# A helical minibinder against a Thermoproteaceae histidine kinase

A tryptophan, the only one in the target sequence, projects from a helix at the binding site of this Thermoproteaceae histidine kinase. Beside it lies a hydrophobic patch of leucines and a cysteine, bordered by charged side chains. The binder is a helical miniprotein of 73 residues.

Target sequence: MVAPAGGLKAGDLVRRPPVTITPQATLLEAVDRLVEHNIGALVVVRPEEPDAALAVISERDVVKALNMRMALSSPVEAFMSPGVISVEASEPVSRAAELMWRYNIRHLVVTKGGRLYGVISIRDLLRPESLKSLCRSQ

Starting binder: PTLMQRLADAYEMLEAADLDGAERMLRSVQRSIRAAAPSEEVPQAKIRLNLLFEFLPFRRREKARRARLGLPN

The two are predicted to dock like this:
């Protein structure tokens, strides 16, 4: 991982394309995708607007939905929280850490030119290059 | 030393596998933050403190796994 001048950026932590799901997909499908891809969060998008994130569905959200006894056939839109907290890929990782702390979230959408670019998590912030950028003096 | 410098030191302890030292430093920083007057450094320090406390148990599991496998820290 190469750190640019001015420090590591949020986009530098994105290692894979975001895994997405539609608002009409089921709670069961959300579980299946989290397991299949071995990831902690999905980005909700409409198929006709795949670059516009509507929400994030995390493992926590799935657990909450199950605790509320929602049917496995329930659509994602029934339990997603609309509104996405995001960071531009060009912003420093410290901004990403601040947003996750401020909003008590463990996953953050990364945008590039306003378009969905990826998702980063607390675990991405804990990677050596990120902790070095956040914790060592420049 | 500033809160931020102490957090940088704790991070270096975590990397060097001085996990008990790192935990003592993190808890010391935590106490200092609880006692601190409001300042712009405090929110920045809290963010890093929380991340390093998340990192500590991962490092402890990693060190234990390496010891079981006979690997270096």
């Amino acid at each position: 991982m190469v750190a640019p001048a001015g420090g590591l950026k949020a986009g530098d932590l994105v290692r894979r394309p975001p895994v997405t799901i539609t608002p009409q997909a089921t709670l069961l499908e959300a579980v299946d995708r989290l397991v299949e891809h071995n990831i902690g969060a999905l980005v909700v998008v409409r198929p006709e607007e795949p670059d516009a994130a509507l929400a994030v569905i995390s493992e926590r959200d799935v657990v909450k939905a199950l605790n509320m006894r929602m049917a496995l056939s329930s659509p994602v839109e029934a339990f997603m929280s609309p509104g996405v907290i995001s960071v531009e890929a060009s912003e420093p990782v410290s901004r990403a850490a601040e947003l996750m702390w401020r909003y008590n979230i463990r996953h953050l959408v990364v945008t590039k030119g306003g378009r969905l670019y990826g998702v980063i998590s607390i675990r991405d912030l804990l990677r050596p290059e990120s902790l070095k950028s956040l914790c060592r003096s420049q | 030393p500033t809160l931020m410098q102490r957090l940088a030191d704790a991070y270096e302890m975590l990397e060097a596998a001085d996990l008990d030292g790192a935990e003592r430093m993190l808890r010391s920083v935590q106490r200092s933050i609880r006692a601190a007057a409001p300042s712009e450094e405090v929110p920045q320090a809290k963010i890093r403190l929380n991340l390093l406390f998340e990192f500590l148990p991962f490092r402890r599991r990693e060190k234990a796994r390496r010891a079981r496998l006979g690997l270096p820290n």

All structures, and all verdicts of stronger, weaker or unchanged binding, are computed rather than measured. Each candidate is ranked against the parent, meaning the best design so far, from which it is made. Residues numbered 94 and above belong to the target, and all lower numbers mentioned here belong to the binder.

At the start, the binder's helix 3 meets the tryptophan, W101, through K46, I47 and N50, and covers the hydrophobic patch with R48, L51, L52, E54 and F55. Helix 1 brings Y11, E12 and E15 to the target's C-terminal stretch, from L131 to R136.

## Helices 1 and 3 along the edges of the hydrophobic patch

The first candidate carries R48Q in helix 3, and its predicted binding is weaker. The parent's arginine lies against target L134 and C135 and hydrogen-bonds to the backbone of L134. With glutamine, the binder cannot be placed reliably. Glutamine can also donate a hydrogen bond, but it may be too short to make this one.

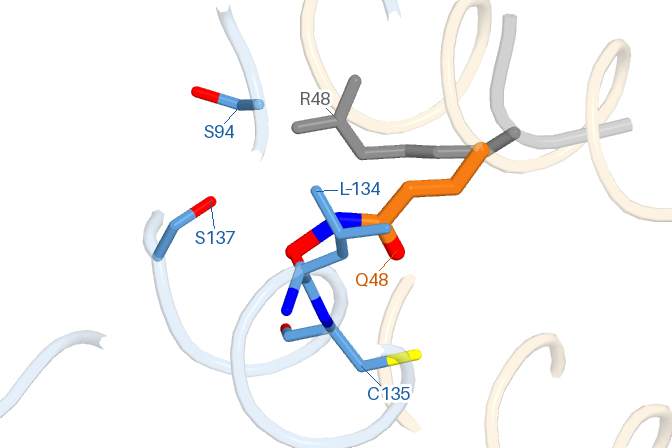
R48Q near target L134 and C135, with the old side chain in gray, the new one in orange and target residues in blue. The close-ups each come from a single predicted structure, whose polar contacts are dashed; a bond that most other predictions lack is treated as absent in the text.

With E15W, in helix 1, predicted affinity falls. E15 forms a salt bridge with target R136, which tryptophan cannot replace. The candidate has no dependable bound structure, so it is unclear whether the lost charge or the bulky ring matters more.

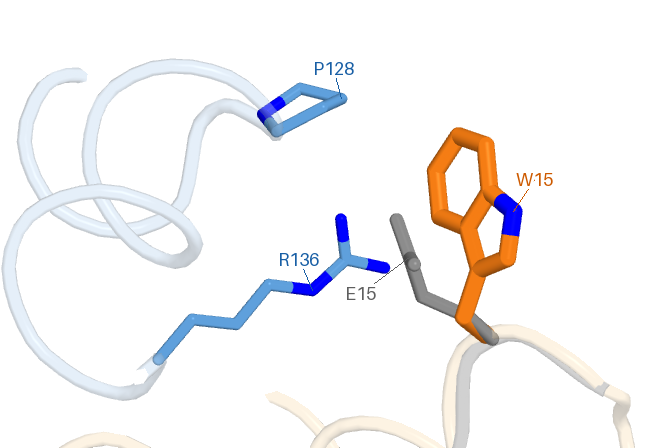
E15W overlaid on the parent's pose, with target P128 and R136.

The helix 3 substitution I47L is predicted to bind worse. I47 nestles against target A97, E98 and W101, whereas the leucine version leaves the binder's position uncertain. The two side chains have the same size and similar hydrophobicity but branch at different carbons, which suggests that this spot is sensitive to shape.

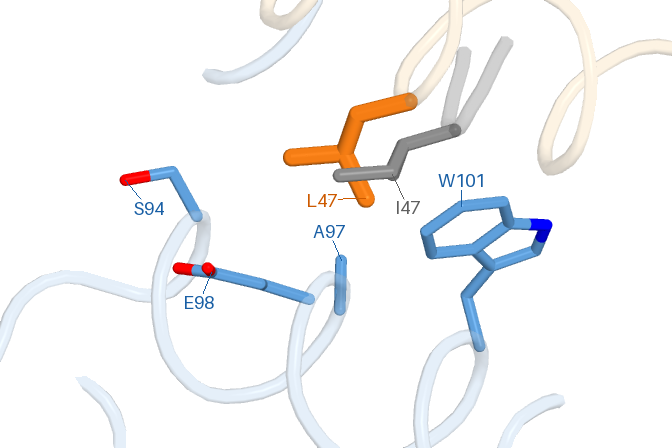
I47L beside target A97, E98 and W101.

Farther along helix 3, E54Y makes the modelled interface deteriorate. The glutamate pairs with R106, in a target loop, while resting against L126. Tyrosine could in principle cover a leucine, but it has no negative charge to offer the arginine, and no convincing complex emerges.

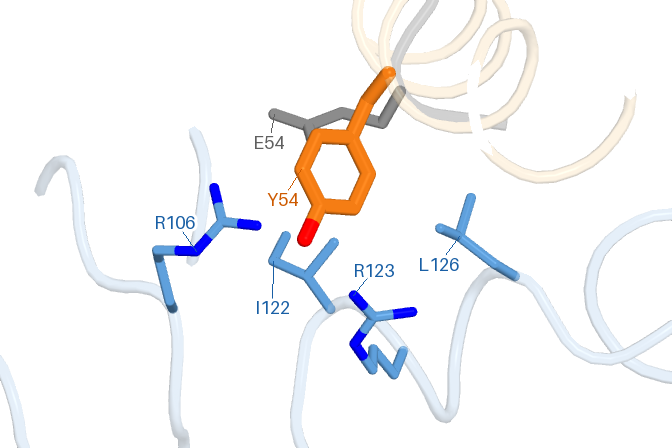
E54Y superimposed on the parent's pose, among target R106, I122, R123 and L126.

Predicted binding is also weaker for R48V. The arginine's contacts with target L134 and C135 give way to an ill-defined arrangement. Valine is short, has no side-chain hydrogen-bond donor and is a poorer helix former, so a hydrophobic surface alone seems insufficient here.

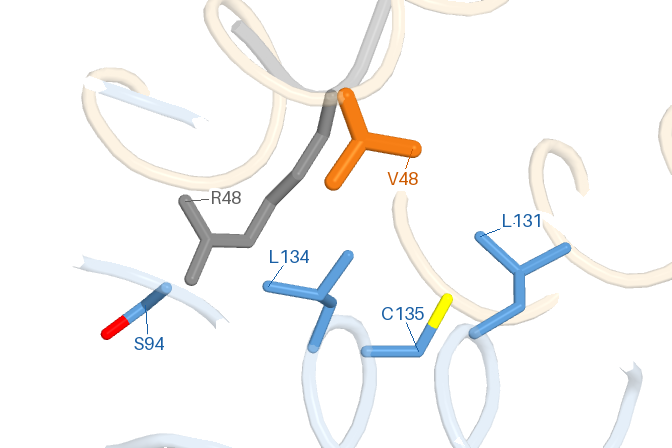
R48V with target S94, L131, L134 and C135.

Back on helix 1, E12W lowers predicted affinity. Like E15, the parent's E12 makes a salt bridge with target R136. Exchanging that partner for a large neutral ring plausibly suits this charged edge poorly, although the candidate's placement is too uncertain to show what the ring does.

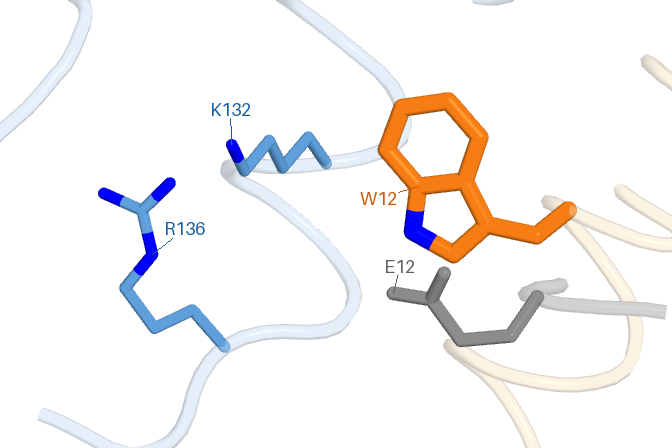
E12W next to target K132 and R136.

With Y11L, also in helix 1, the modelled interface improves. Tyrosine touches target L131, K132, C135 and R136, and leucine keeps all of these except R136. A compact aliphatic side chain may sit more comfortably against this target helix than a long aromatic one. This candidate becomes the parent.

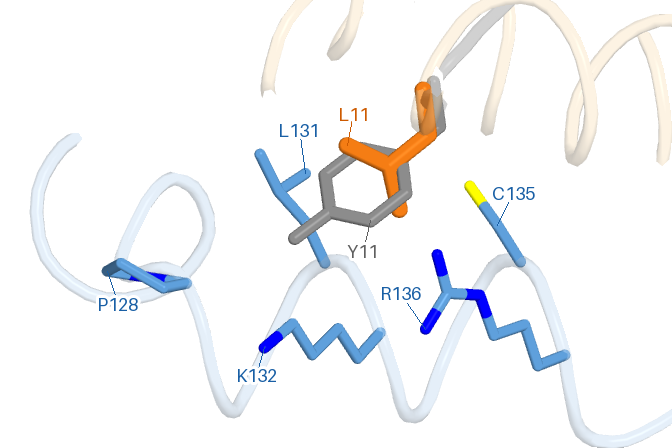
Y11L facing target L131, K132, C135 and R136.

## Helix 2 and the positions facing target C135

R34E, in helix 2, is predicted to bind much worse. R34 has no persistent contact with the target, and the glutamate version yields no trustworthy complex, so contacts do not explain the result. The charge reversal might disturb the binder's own fold or its overall electrostatics.

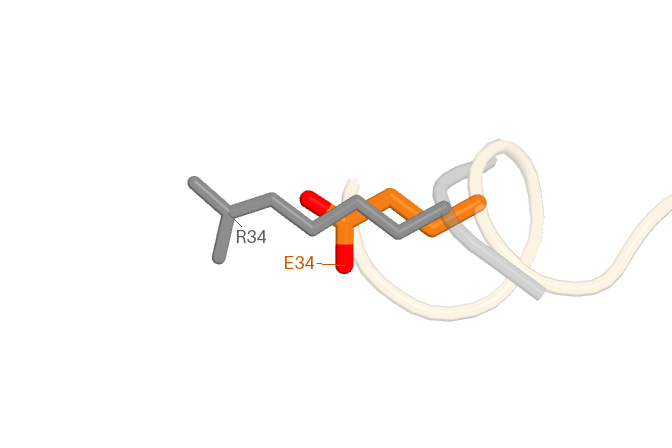
R34E on the binder, with no target residue near enough to be drawn.

Predicted affinity falls sharply with L11E. The parent's leucine lies against target L131, K132 and C135, while the candidate has no settled position. Pressing a carboxylate onto this largely nonpolar surface would strip it of water, a cost that the nearby lysine apparently cannot repay.

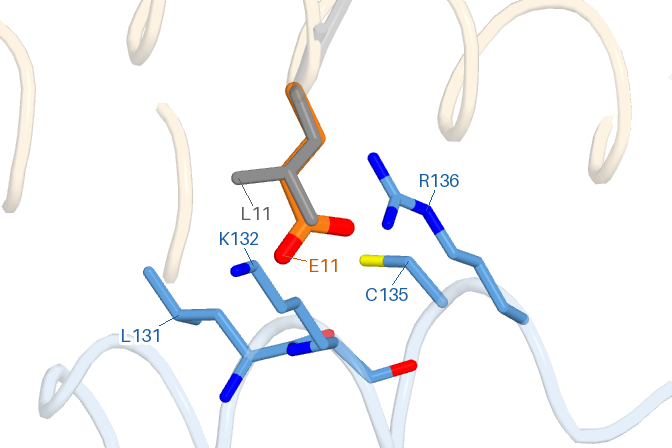
L11E laid onto the parent's pose, with target L131, K132, C135 and R136.

R48E leaves predicted binding far weaker. Arginine donates a hydrogen bond to the backbone of target L134, which a charged glutamate side chain cannot do, and the complex is no longer modelled with confidence. Backbone oxygens near the end of a helix generally favor a positive neighbor. Together with the glutamine and valine results, this points to a need for a long, positively charged donor.

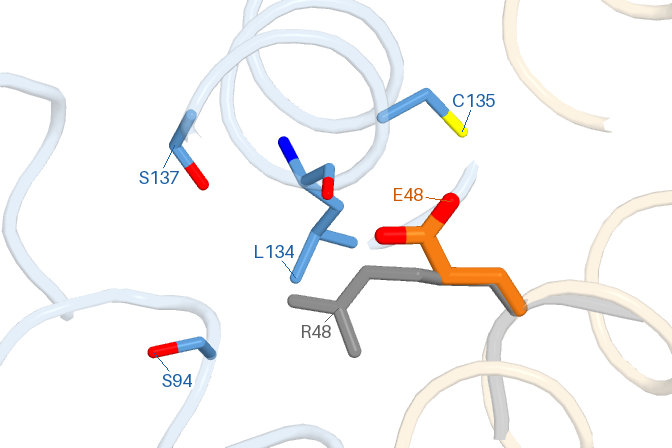
R48E placed on the parent's pose, near target L134, C135 and S137.

## Helix 3 around target W101 and L126

The next candidate, P43Y in helix 3, is predicted to bind far better. Proline makes no lasting contact with the target, whereas tyrosine lies against E98 and hydrogen-bonds to it. The interface thus extends along the target helix that carries W101. Removing proline may also change the local backbone, and this comparison cannot separate the two effects. Y43 joins L11 in the parent.

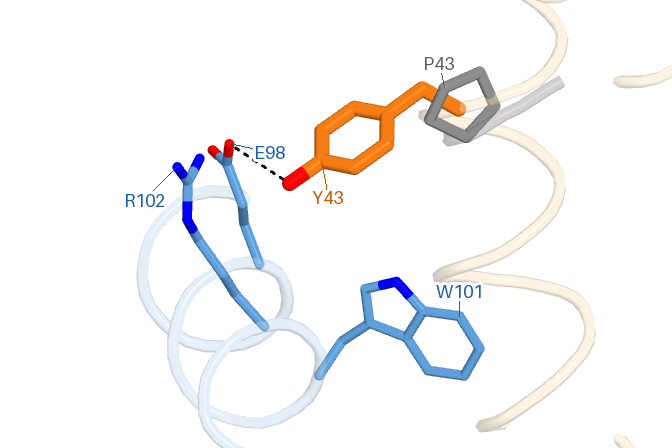
P43Y alongside target E98, W101 and R102.

One helical turn away, K46N leaves predicted binding about the same. In this parent the lysine only grazes target W101, and asparagine rests more fully against it. The closer contact brings no evident benefit, so K46 stays.

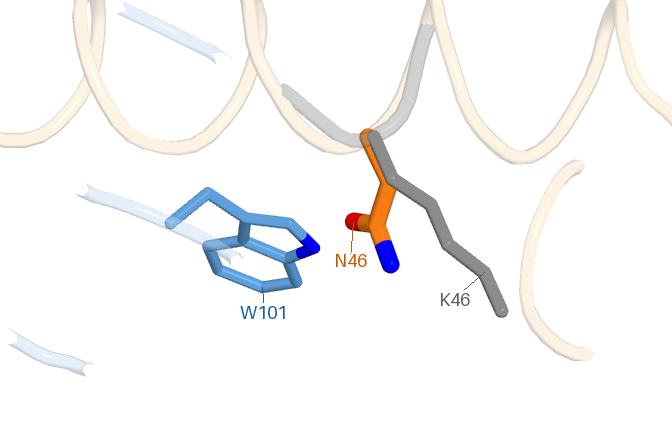
K46N beside target W101.

E15K in helix 1 and L51Y in helix 3 come together, and the modelled interface deteriorates. K15 loses the salt bridge with target R136 and finds no steady partner. Y51 keeps the leucine's contacts with L125 and L126, adds A97, W101, I122 and L134, and hydrogen-bonds to the backbone of A97 and W101. Lysine may be repelled by R136, or tyrosine may crowd the patch, but neither substitution is tested alone. A richer set of contacts need not mean stronger predicted binding.

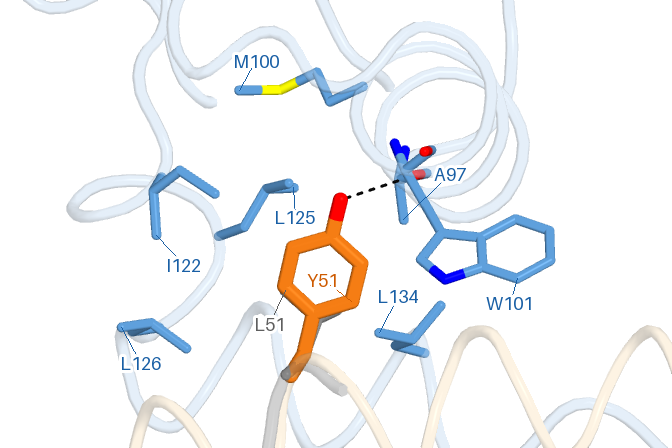
L51Y among target A97, W101, I122, L125, L126 and L134.

Predicted affinity is essentially unchanged by F55Y in helix 3. Either ring covers target L126 and L131, so the added hydroxyl appears to be tolerated. Elsewhere, the salt bridge from binder E15 to target R136 disappears without an obvious net cost. The parent retains F55.

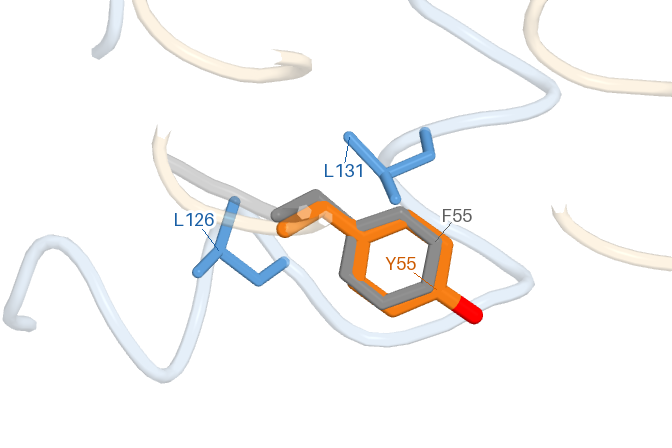
F55Y against target L126 and L131.

## The target's C-terminal stretch and its surroundings

L11Y returns tyrosine to helix 1, now with Y43 present, and predicted binding is weaker. The ring again reaches target R136 as well as L131, K132 and C135. Other contacts shift: binder E12 pairs with R136 in place of E15, Y43 gains a hydrogen bond to R102, L51 reaches I122, and R48 no longer lies against L134. No single shift can be blamed, but leucine outranks tyrosine at position 11 in both backgrounds.

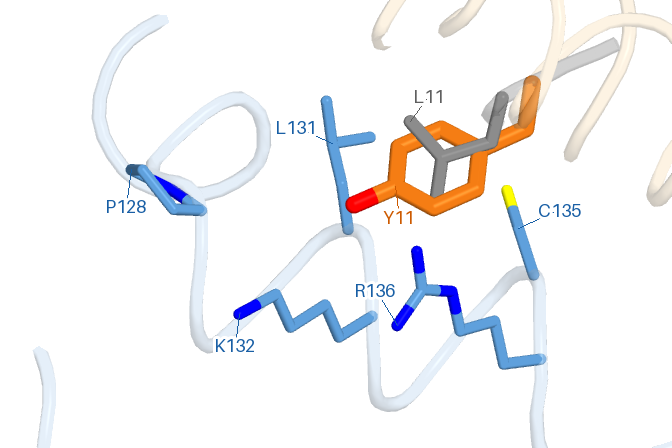
L11Y with target L131, K132, C135 and R136.

With A8D, in helix 1, the modelled interface deteriorates severely. Alanine only brushes target C135 and R136, and aspartate leaves the binder without a credible placement. Although an acid might seem a good partner for R136, there may be too little room or water here for a charged group. Aspartate also tends to destabilize helices, which alanine favors.

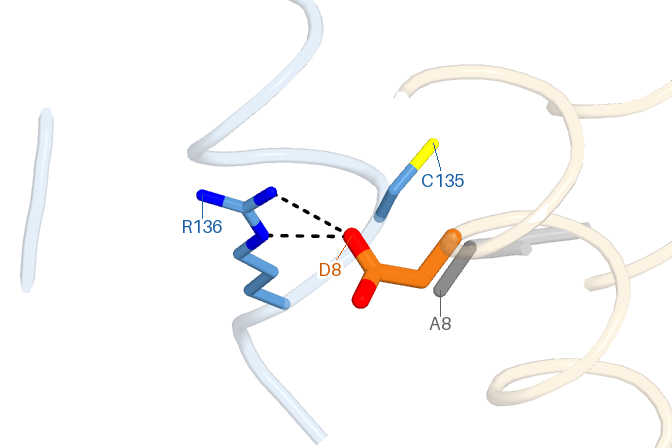
A8D near target C135 and R136.

A candidate combining R48M and E54V in helix 3 is predicted to bind far worse. These nonpolar side chains can supply neither R48's hydrogen bond to the target's L134 backbone nor E54's salt bridge with R106, and the bound arrangement becomes unreliable. The loss cannot be divided between them, though it agrees with the single substitutions at both positions.

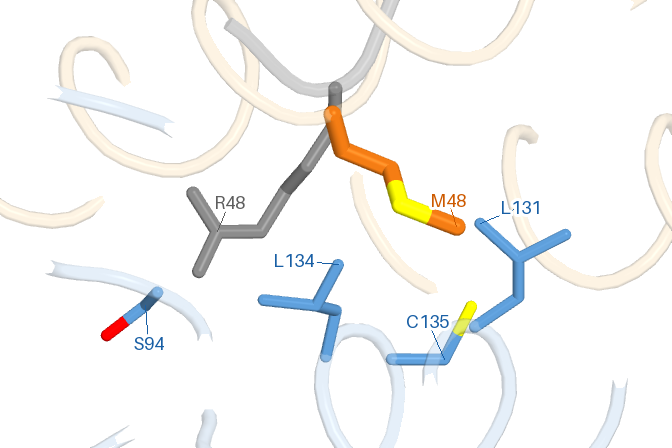
R48M beside target S94, L131, L134 and C135.

Pairing E15L in helix 1 with F58M in helix 3 makes predicted affinity rise. L15 gives up the salt bridge with target R136 and settles against P128, while M58 reaches L126, where phenylalanine had no consistent target contact. Binder M4 also gains contact with C135 as L52 loses it. Added nonpolar contact may outweigh an exposed salt bridge, but neither substitution can take the credit alone. Both are carried forward.

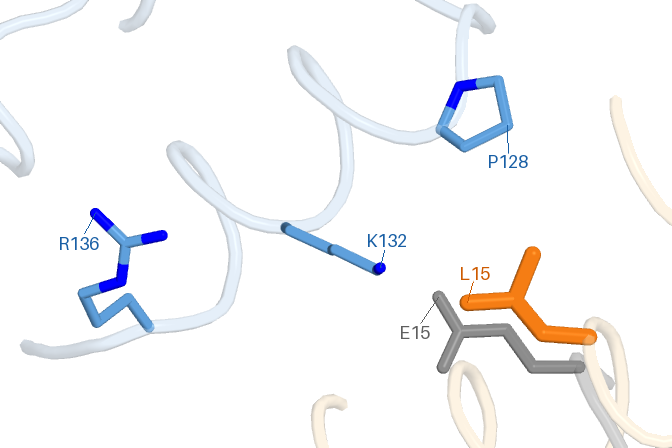
E15L with target P128, K132 and R136.

I47M, in helix 3, makes predicted binding much weaker. Isoleucine fits against target A97, E98 and W101, whereas methionine gives no well-defined complex. Since leucine also fares worse here, the likely requirement is isoleucine's compact shape, branched close to the backbone.

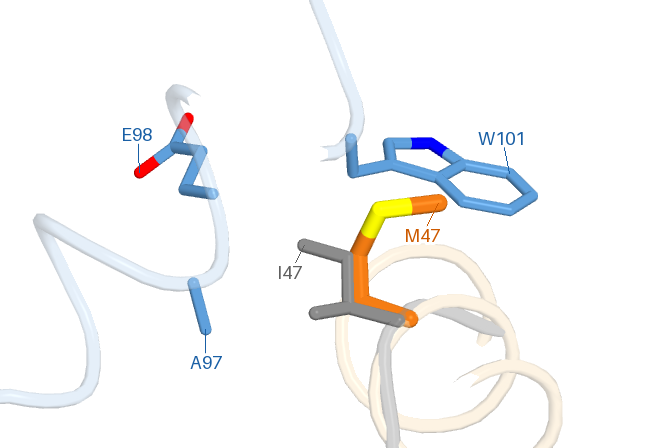
I47M overlaid on the parent's pose, with target A97, E98 and W101.

## The interface as a whole

The highest-ranked design carries Y11L, E15L, P43Y and F58M. It is predicted to bind far better than the starting binder, and its interface is modelled with confidence.

Final binder: PTLMQRLADALEMLLAADLDGAERMLRSVQRSIRAAAPSEEVYQAKIRLNLLFEFLPMRRREKARRARLGLPN

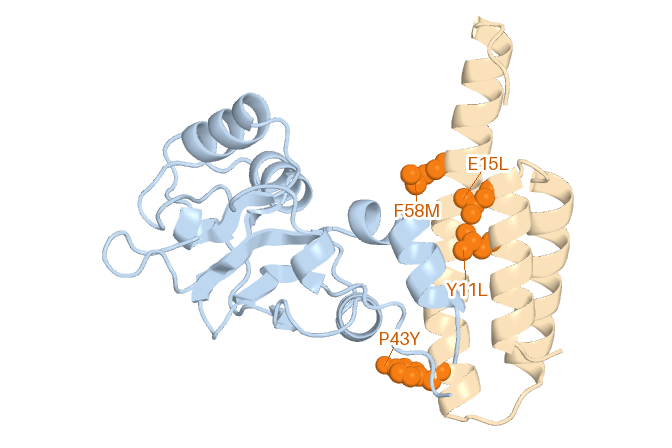
The whole final complex, with the target in pale blue, the binder in pale orange and side chains that differ from the start as orange spheres.

The predictions favor a binder whose helix 3 spans target W101 and the neighboring leucines. Near the tryptophan, they favor isoleucine at position 47 and a tyrosine at 43 that hydrogen-bonds to E98 and also touches W101. K46 and N50 complete that cluster, with asparagine an equivalent choice at 46. Hydrophobic L51, L52, F55 and M58 cover target L125, L126 and L131, and position 55 accepts tyrosine as well.

At the borders of this patch, the models prefer arginine at 48 for the backbone of target L134 and glutamate at 54 for R106. On helix 1 they prefer leucine at 11, against L131, K132 and C135. Leucine at 15, against P128, is supported only in combination with M58.

The predictions argue against acidic side chains at binder positions 8, 11, 34 and 48, tryptophan at 12 or 15, and K15 combined with Y51. They also disfavor trading away the polar contacts at 48 and 54, or replacing I47 with even so similar a residue as leucine or methionine.